Q: The target is a bacterial thioredoxin, a thiol reductase: MDINRQYAAREPSRAEIDALTEPLVLEFGAPWCGYCREMQPLLEAALSNYSGVRHLKIEDGKGRRLGRLFGVKLWPTLIFMRNGEEMERLVRPDSAESIGAAMKKAFVPA

The starting minibinder is: GEEEDEDLTPNEKEFMYHLRRMVAYRKAGDFAGARRFLEANGMNREMMRAFAEAVRRYAIDEGSVKAMRAYEFIMEMLRQ

Backbone model:
């Protein structure tokens, strides 16, 4: 699974997000954010254990709507989506293990 | 602009703090101080350029001459 290293060129609408049927990890952050930089290898490690999970990297901040619609307050925030539904959310995760656990809860049936 | 603190996320408040610090360093002509400040806040050169671009976008959106001058100051700092 390849991690997206660049923020999306255009902010997706909420409707576009809701239309995605694959397991989805939404990453909200900013290119100048130190916590976001520190999280990148952790997210890459967690995603390397999965196939079929889509990753979208979304810039947030003043004038950006999608992060506000999801109630994002701190960067980075990861939101784990399935069929348009938020299954899990992590705020400033500090380990690949915590990201992996959230992915398991969100994407693996009980 | 019209932005109030109660509408800002913690991350947006941090952006404004960094911007105010750059304005102060620009007024002092202190490139080395500005660089040290941004480095202490976890930014390498690539991130400093990204921050400068965020300042530029803010300056355009708000019509802020002060922020545009801060953008120019950061870009000059990075040319070294």
């Amino acid at each position: 699974m390849d991690i997206n290293r660049q923020y999306a060129a255009r902010e997706p609408s909420r409707a576009e997000i809701d239309a995605l049927t694959e397991p989805l990890v939404l990453e909200f952050g900013a290119p100048w954010c130190g916590y976001c930089r520190e999280m990148q290898p952790l997210l890459e490690a967690a995603l390397s254990n999965y196939s079929g999970v889509r990753h979208l990297k979304i810039e947030d901040g003043k004038g950006r709507r999608l992060g506000r619609l999801f109630g994002v307050k701190l960067w980075p925030t990861l939101i784990f989506m399935r069929n348009g539904e938020e299954m899990e959310r992590l705020v400033r995760p500090d380990s690949a293990e915590s990201i992996g656990a959230a992915m398991k809860k969100a994407f693996v049936p009980a | 602009g019209e932005e109030e603190d109660e509408d800002l996320t913690p991350n947006e408040k941090e952006f404004m703090y960094h911007l105010r610090r750059m304005v102060a360093y620009r007024k002092a002509g202190d490139f080395a101080g500005a660089r040290r400040f941004l480095e202490a806040n976890g930014m390498n050169r690539e991130m400093m350029r990204a921050f400068a671009e965020a300042v530029r976008r803010y300056a355009i959106d708000e019509g802020s001459v002060k922020a545009m001058r801060a953008y120019e100051f950061i870009m000059e700092m990075l040319r070294q």

A: Structures and binding changes alike come from computational predictions, not measurements.

Q: The first candidate changes the binder's glutamate 12 to valine and alanine 54 to isoleucine. These helix residues graze target Lys62 and Trp32, respectively. Is predicted binding tighter, looser or the same?

A: About the same, so the starting design remains the reference. Ile54 gains contact with target Pro31, while binder Thr9 loses target Lys73, perhaps an even trade.

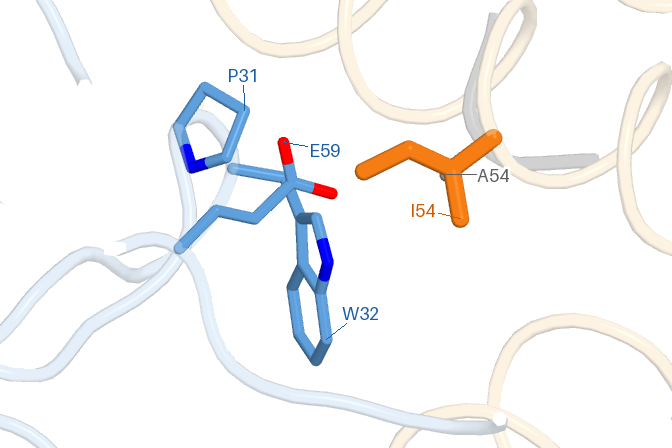
Alanine 54 to isoleucine near target Pro31 and Trp32, with old side chains gray, new ones orange and target residues blue. The close-ups each come from a single predicted structure, whose polar contacts are dashed; the text follows the consensus of the predictions, so the two can differ.

Q: Next come phenylalanine 15 and methionine 47, both to tryptophan, and arginine 57 to lysine. Phe15 and Met47 rest on target Trp32, Met47 also touches target Arg37, and Arg57 pairs with target Glu59 near Arg64. Does predicted association weaken or strengthen?

A: It weakens, and no reliable arrangement emerges. The tryptophans may crowd target Trp32, but the changes cannot be separated.

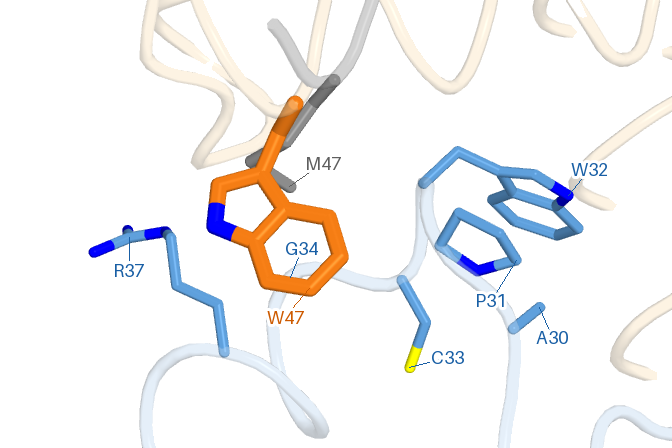
Methionine 47 to tryptophan near target Trp32 and Arg37.

Q: Take asparagine 11 to serine and glutamate 12 to aspartate, in the first helix. Asn11 hydrogen-bonds to target Lys73's backbone and touches Leu74 and Trp75; Glu12 skims target Lys62. Predicted gain, loss or wash?

A: A large gain, making this the reference. Ser11 hydrogen-bonds to the backbone of target Lys73 and Trp75. Asp12 bonds to target Lys62's backbone and forms a salt bridge with Arg68. Shorter side chains may let the helix sit closer, though neither earns the credit alone.

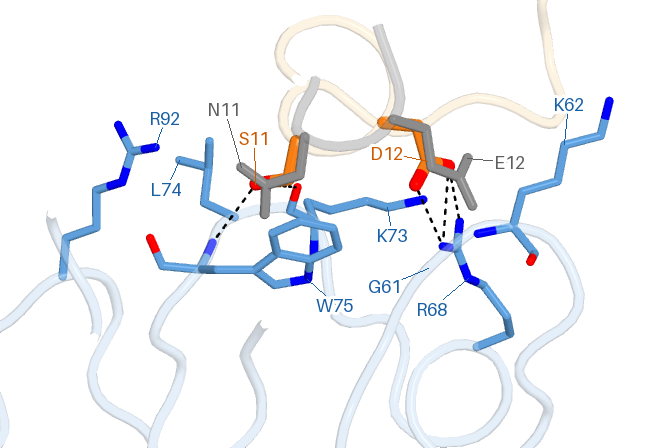
Asparagine 11 to serine and glutamate 12 to aspartate near target Lys62, Arg68, Lys73 and Trp75.

Q: Alanine 50, in the third helix, lies against target Pro31. Is changing it to aspartate expected at least to match the reference?

A: No, it falls short. Asp50 still touches Pro31, but binder Asn44 loses target Arg37. A charge probably suits that nonpolar proline ring poorly.

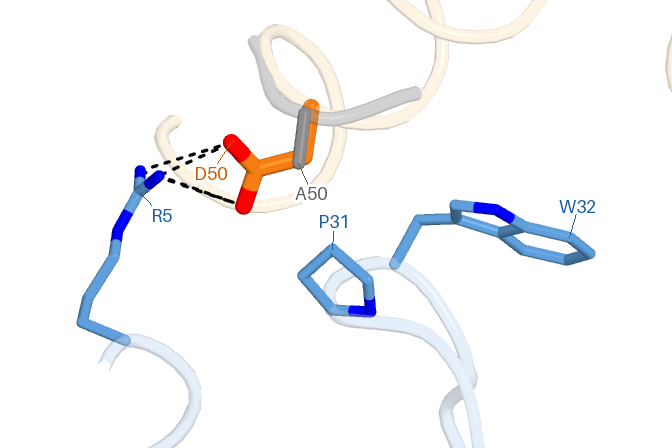
Alanine 50 to aspartate near target Pro31.

Q: Consider proline 10 to glycine, phenylalanine 15 to isoleucine and arginine 57 to aspartate. Pro10 touches target Lys73 and Leu74, Phe15 meets target Trp32, and Arg57 pairs with target Glu59. Better or worse predicted binding?

A: Much worse. Gly10 makes a backbone bond with target Lys73 and Ile15 still reaches Trp32, but Asp57 has no salt bridge. The binder shifts and Ser11 loses hydrogen bonds, plausibly part of the cost.

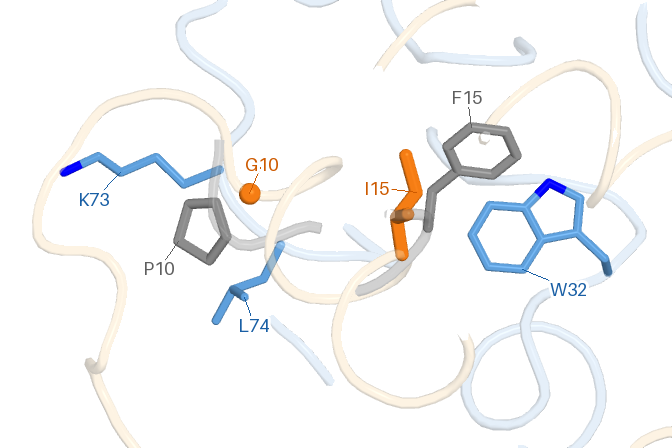
Proline 10 to glycine and phenylalanine 15 to isoleucine near target Trp32, Lys73 and Leu74.

Q: Predict the effect of serine 11 to aspartate with alanine 50 to methionine. Ser11 bonds to target Lys73 and Trp75; Ala50 touches target Pro31.

A: Probably far weaker engagement. Asp11 gains a salt bridge with target Arg92, and Met50 reaches target Tyr7 and Glu59. However, the binder moves, losing its bonds from positions 11 and 12 to the target's Lys73 and Lys62 backbone. The new contacts apparently cannot compensate.

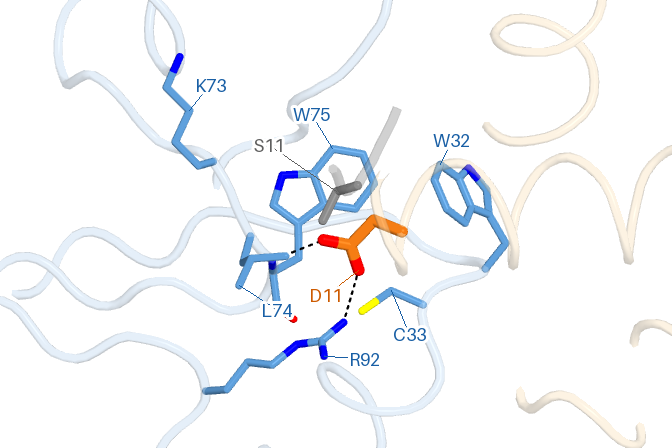
Serine 11 to aspartate near target Lys73, Trp75 and Arg92.

Q: Now aspartate 12 to asparagine, methionine 47 to tyrosine and glutamate 62 to aspartate. Asp12 and binder Glu62 pair with target Arg68 and Lys62, respectively; Met47 touches target Trp32, Cys33 and Arg37. What is the predicted verdict?

A: Much looser, without a dependable placement. Lost charge, added bulk or shorter reach could each contribute.

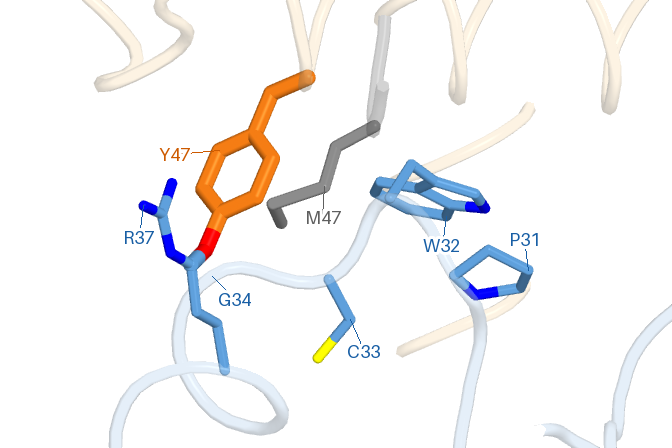
Methionine 47 to tyrosine near target Trp32, Cys33 and Arg37.

Q: Does phenylalanine 15 to isoleucine alone, beside target Trp32, strengthen or weaken the modelled association?

A: It weakens it greatly, leaving the binder's position uncertain. A branched side chain probably cannot replace a flat ring against tryptophan.

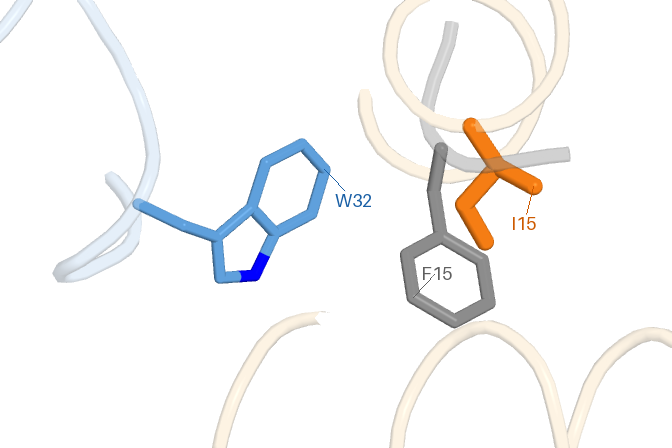
Phenylalanine 15 to isoleucine near target Trp32.

Q: Serine 11 to methionine comes with glutamate 14 to tryptophan. Ser11 bonds to the target's backbone, and Glu14 pairs with target Arg92. Gain or loss in the prediction?

A: A loss. Met11 touches target Leu74 and Trp75, and Trp14 meets target Trp32, but the hydrogen bonds and salt bridge disappear. Binder His18 and Met43 also leave Trp32. Nonpolar contact seems a poor substitute here.

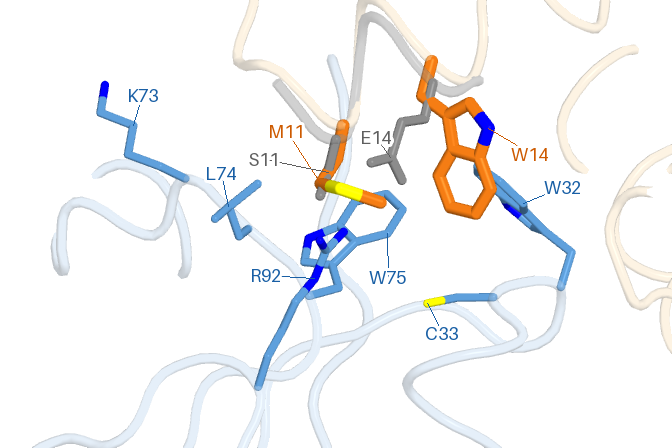
Serine 11 to methionine and glutamate 14 to tryptophan near target Trp32, Trp75 and Arg92.

Q: Alanine 50 and phenylalanine 51, which touch target Pro31 and Trp32 respectively, both change to asparagine. Is that predicted to keep up with the reference?

A: No, it falls far short, with no convincing complex. Polar amides likely cover those two rings badly.

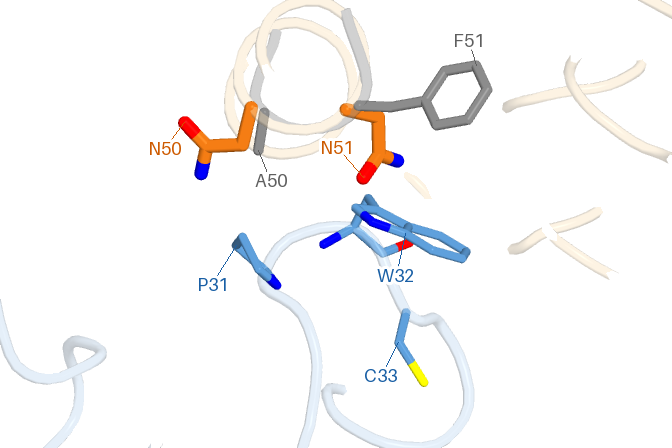
Alanine 50 and phenylalanine 51 to asparagine, overlaid on the reference pose near target Pro31 and Trp32.

Q: Would methionine 47 to tryptophan alone, against target Trp32, Cys33 and Arg37, be expected to bind better or worse?

A: Far worse, and its placement is unclear. A rigid double ring probably cannot fit where flexible methionine does.

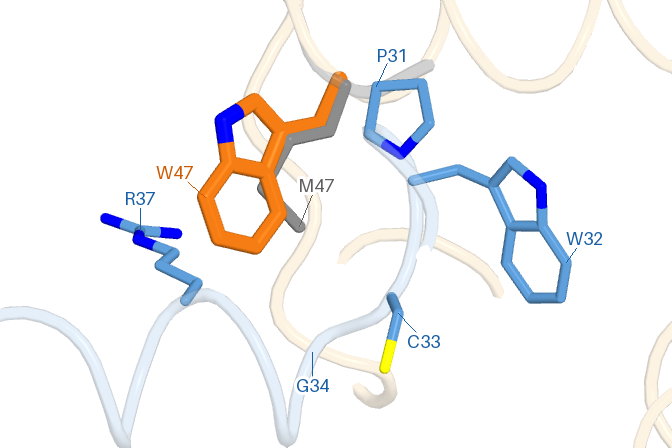
Methionine 47 to tryptophan, overlaid on the reference pose near target Trp32, Cys33 and Arg37.

Q: Methionine 43, in a binder loop, also touches target Trp32. What is predicted for a change to tyrosine?

A: Much weaker engagement. Tyr43 keeps that contact, but binder Glu14, His18 and Gly42 lose their interactions with target Arg92, Trp32 and Arg37, respectively. The ring seems to disturb its neighbors.

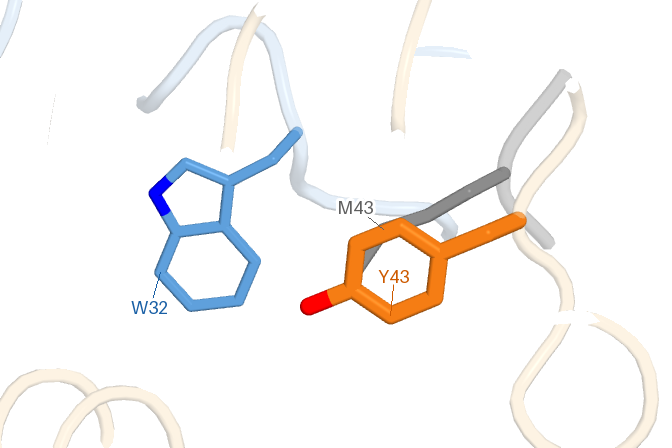
Methionine 43 to tyrosine near target Trp32.

Q: Take proline 10 to glutamate, methionine 22 to isoleucine and arginine 57 to lysine. Pro10 touches target Lys73 and Leu74, Met22 has no lasting contact, and Arg57 sits by target Glu59 and Arg64. Tighter or looser in the prediction?

A: Tighter, so all three carry forward. Glu10 bonds backbone to backbone with target Lys73, though Ser11 loses one bond there. Ile22 makes no steady contact, and Lys57 only brushes target Lys62. The new bond or reduced repulsion from target Arg64 might help, but both also accompanied the unfavorable Gly10 candidate, so the cause stays open.

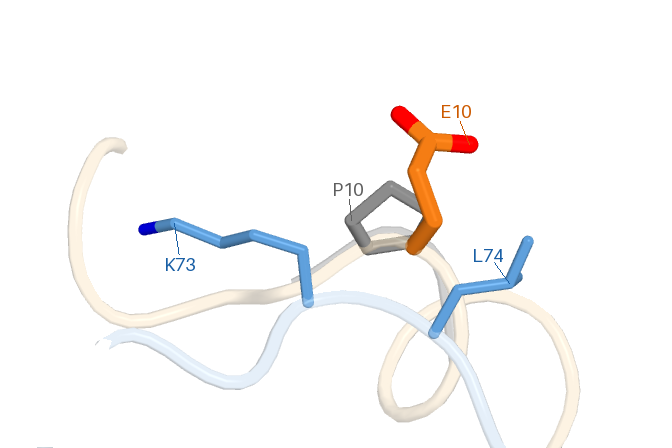
Proline 10 to glutamate near target Lys73 and Leu74.

Q: Tyrosine 17, in the first helix, has no persistent target contact. Does changing it to glutamate weaken or strengthen the computed association?

A: It strengthens it, giving a new reference. Glu17 makes no steady contact either, so contacts do not explain the gain.

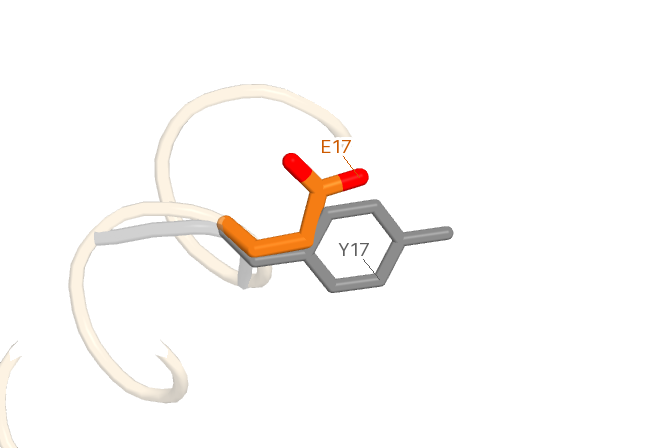
Tyrosine 17 to glutamate, with no target residue close enough to draw.

Q: Next are phenylalanine 15 to glutamate, methionine 47 to leucine and phenylalanine 51 to asparagine, all touching target Trp32. Predicted gain, loss or wash?

A: A large loss, with no trustworthy arrangement. Replacing both rings with polar groups likely strips Trp32 of its cover; leucine's share is unknown.

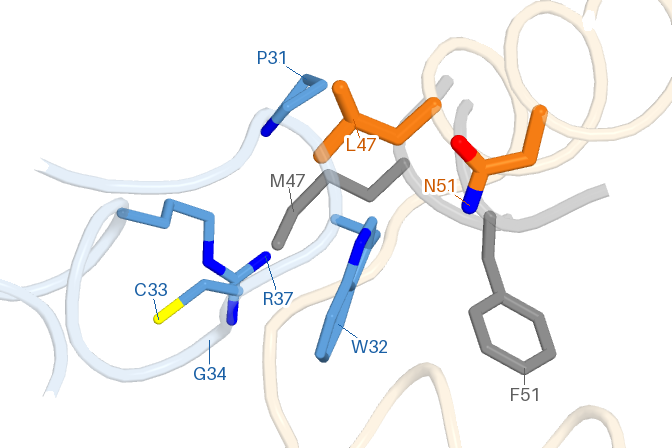
Methionine 47 to leucine and phenylalanine 51 to asparagine, overlaid on the reference pose near target Trp32 and Arg37.

Q: Serine 11 nestles against target Lys73, Leu74 and Trp75. Is a change to lysine expected to equal the reference?

A: No, it falls far below. Lys11 gains a salt bridge with target Asp60, but loses the bond to Trp75, while binder Asp12 loses target Arg68. Like the aspartate and methionine candidates, this suggests a site suited to something small.

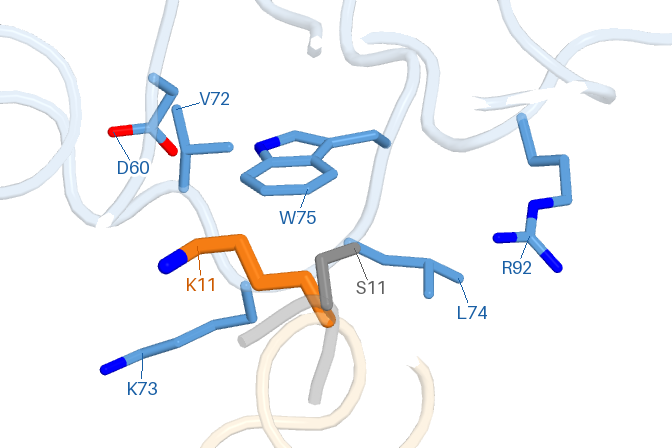
Serine 11 to lysine near target Asp60, Lys73 and Trp75.

Q: Consider threonine 9 to glutamate and histidine 18 to tyrosine. Thr9, in a loop, touches target Arg68 and Lys73; His18 touches target Trp32. Better or worse modelled binding?

A: Much worse. Glu9 holds no steady contact despite the positive charges nearby, while Tyr18 stays on Trp32. Losing threonine's contacts may matter, though tyrosine could contribute.

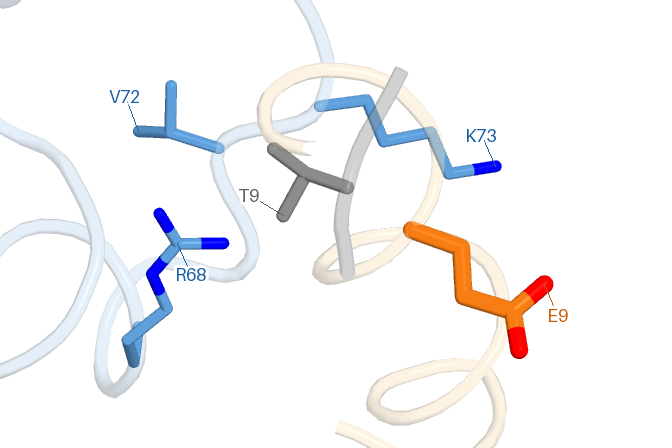
Threonine 9 to glutamate near target Arg68 and Lys73.

Q: Predict the consequence of methionine 47 to alanine, against target Trp32 and Arg37.

A: Probably weaker engagement. Ala47 touches both residues, but presumably fills the space less completely.

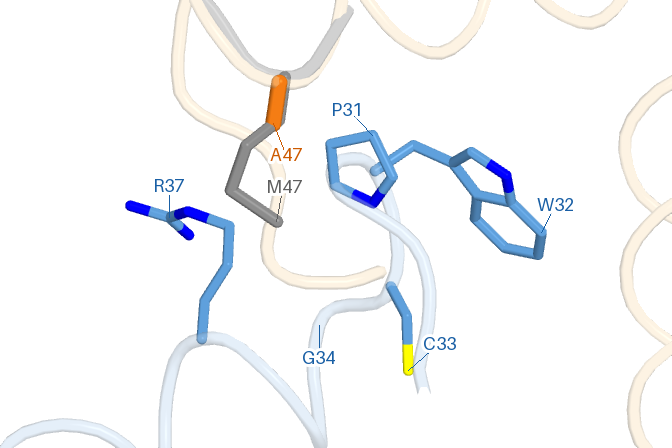
Methionine 47 to alanine near target Trp32 and Arg37.

Q: Which design comes out best overall?

A: The one carrying Glu10, Ser11, Asp12, Glu17, Ile22 and Lys57, predicted to bind far better than the start through a confidently modelled interface: GEEEDEDLTESDKEFMEHLRRIVAYRKAGDFAGARRFLEANGMNREMMRAFAEAVRKYAIDEGSVKAMRAYEFIMEMLRQ

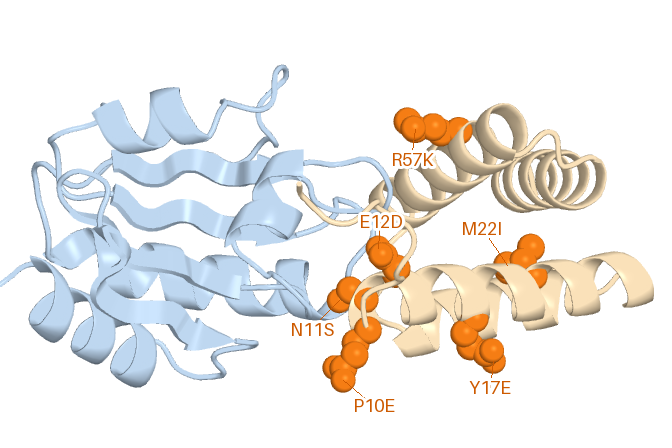
The final complex, with target pale blue, binder pale orange and side chains differing from the start as orange spheres.

Q: What does this target want from a binder?

A: The predictions favor a close fit along the target's Lys73 to Trp75 loop, with backbone bonding from binder position 10, a small serine at 11 and threonine kept at 9. Acidic binder residues at 12, 14 and 62 meet target Arg68, Arg92 and Lys62, respectively.

Around target Trp32, they favor binder phenylalanines at 15 and 51, flexible methionines at 43 and 47, and histidine at 18, with alanine at 50 against target Pro31. Several of these preferences rest only on combined changes.

They disfavor large rings at binder positions 43 and 47, polar replacements at 15, 50 and 51, and larger side chains at 11, even those that add a salt bridge.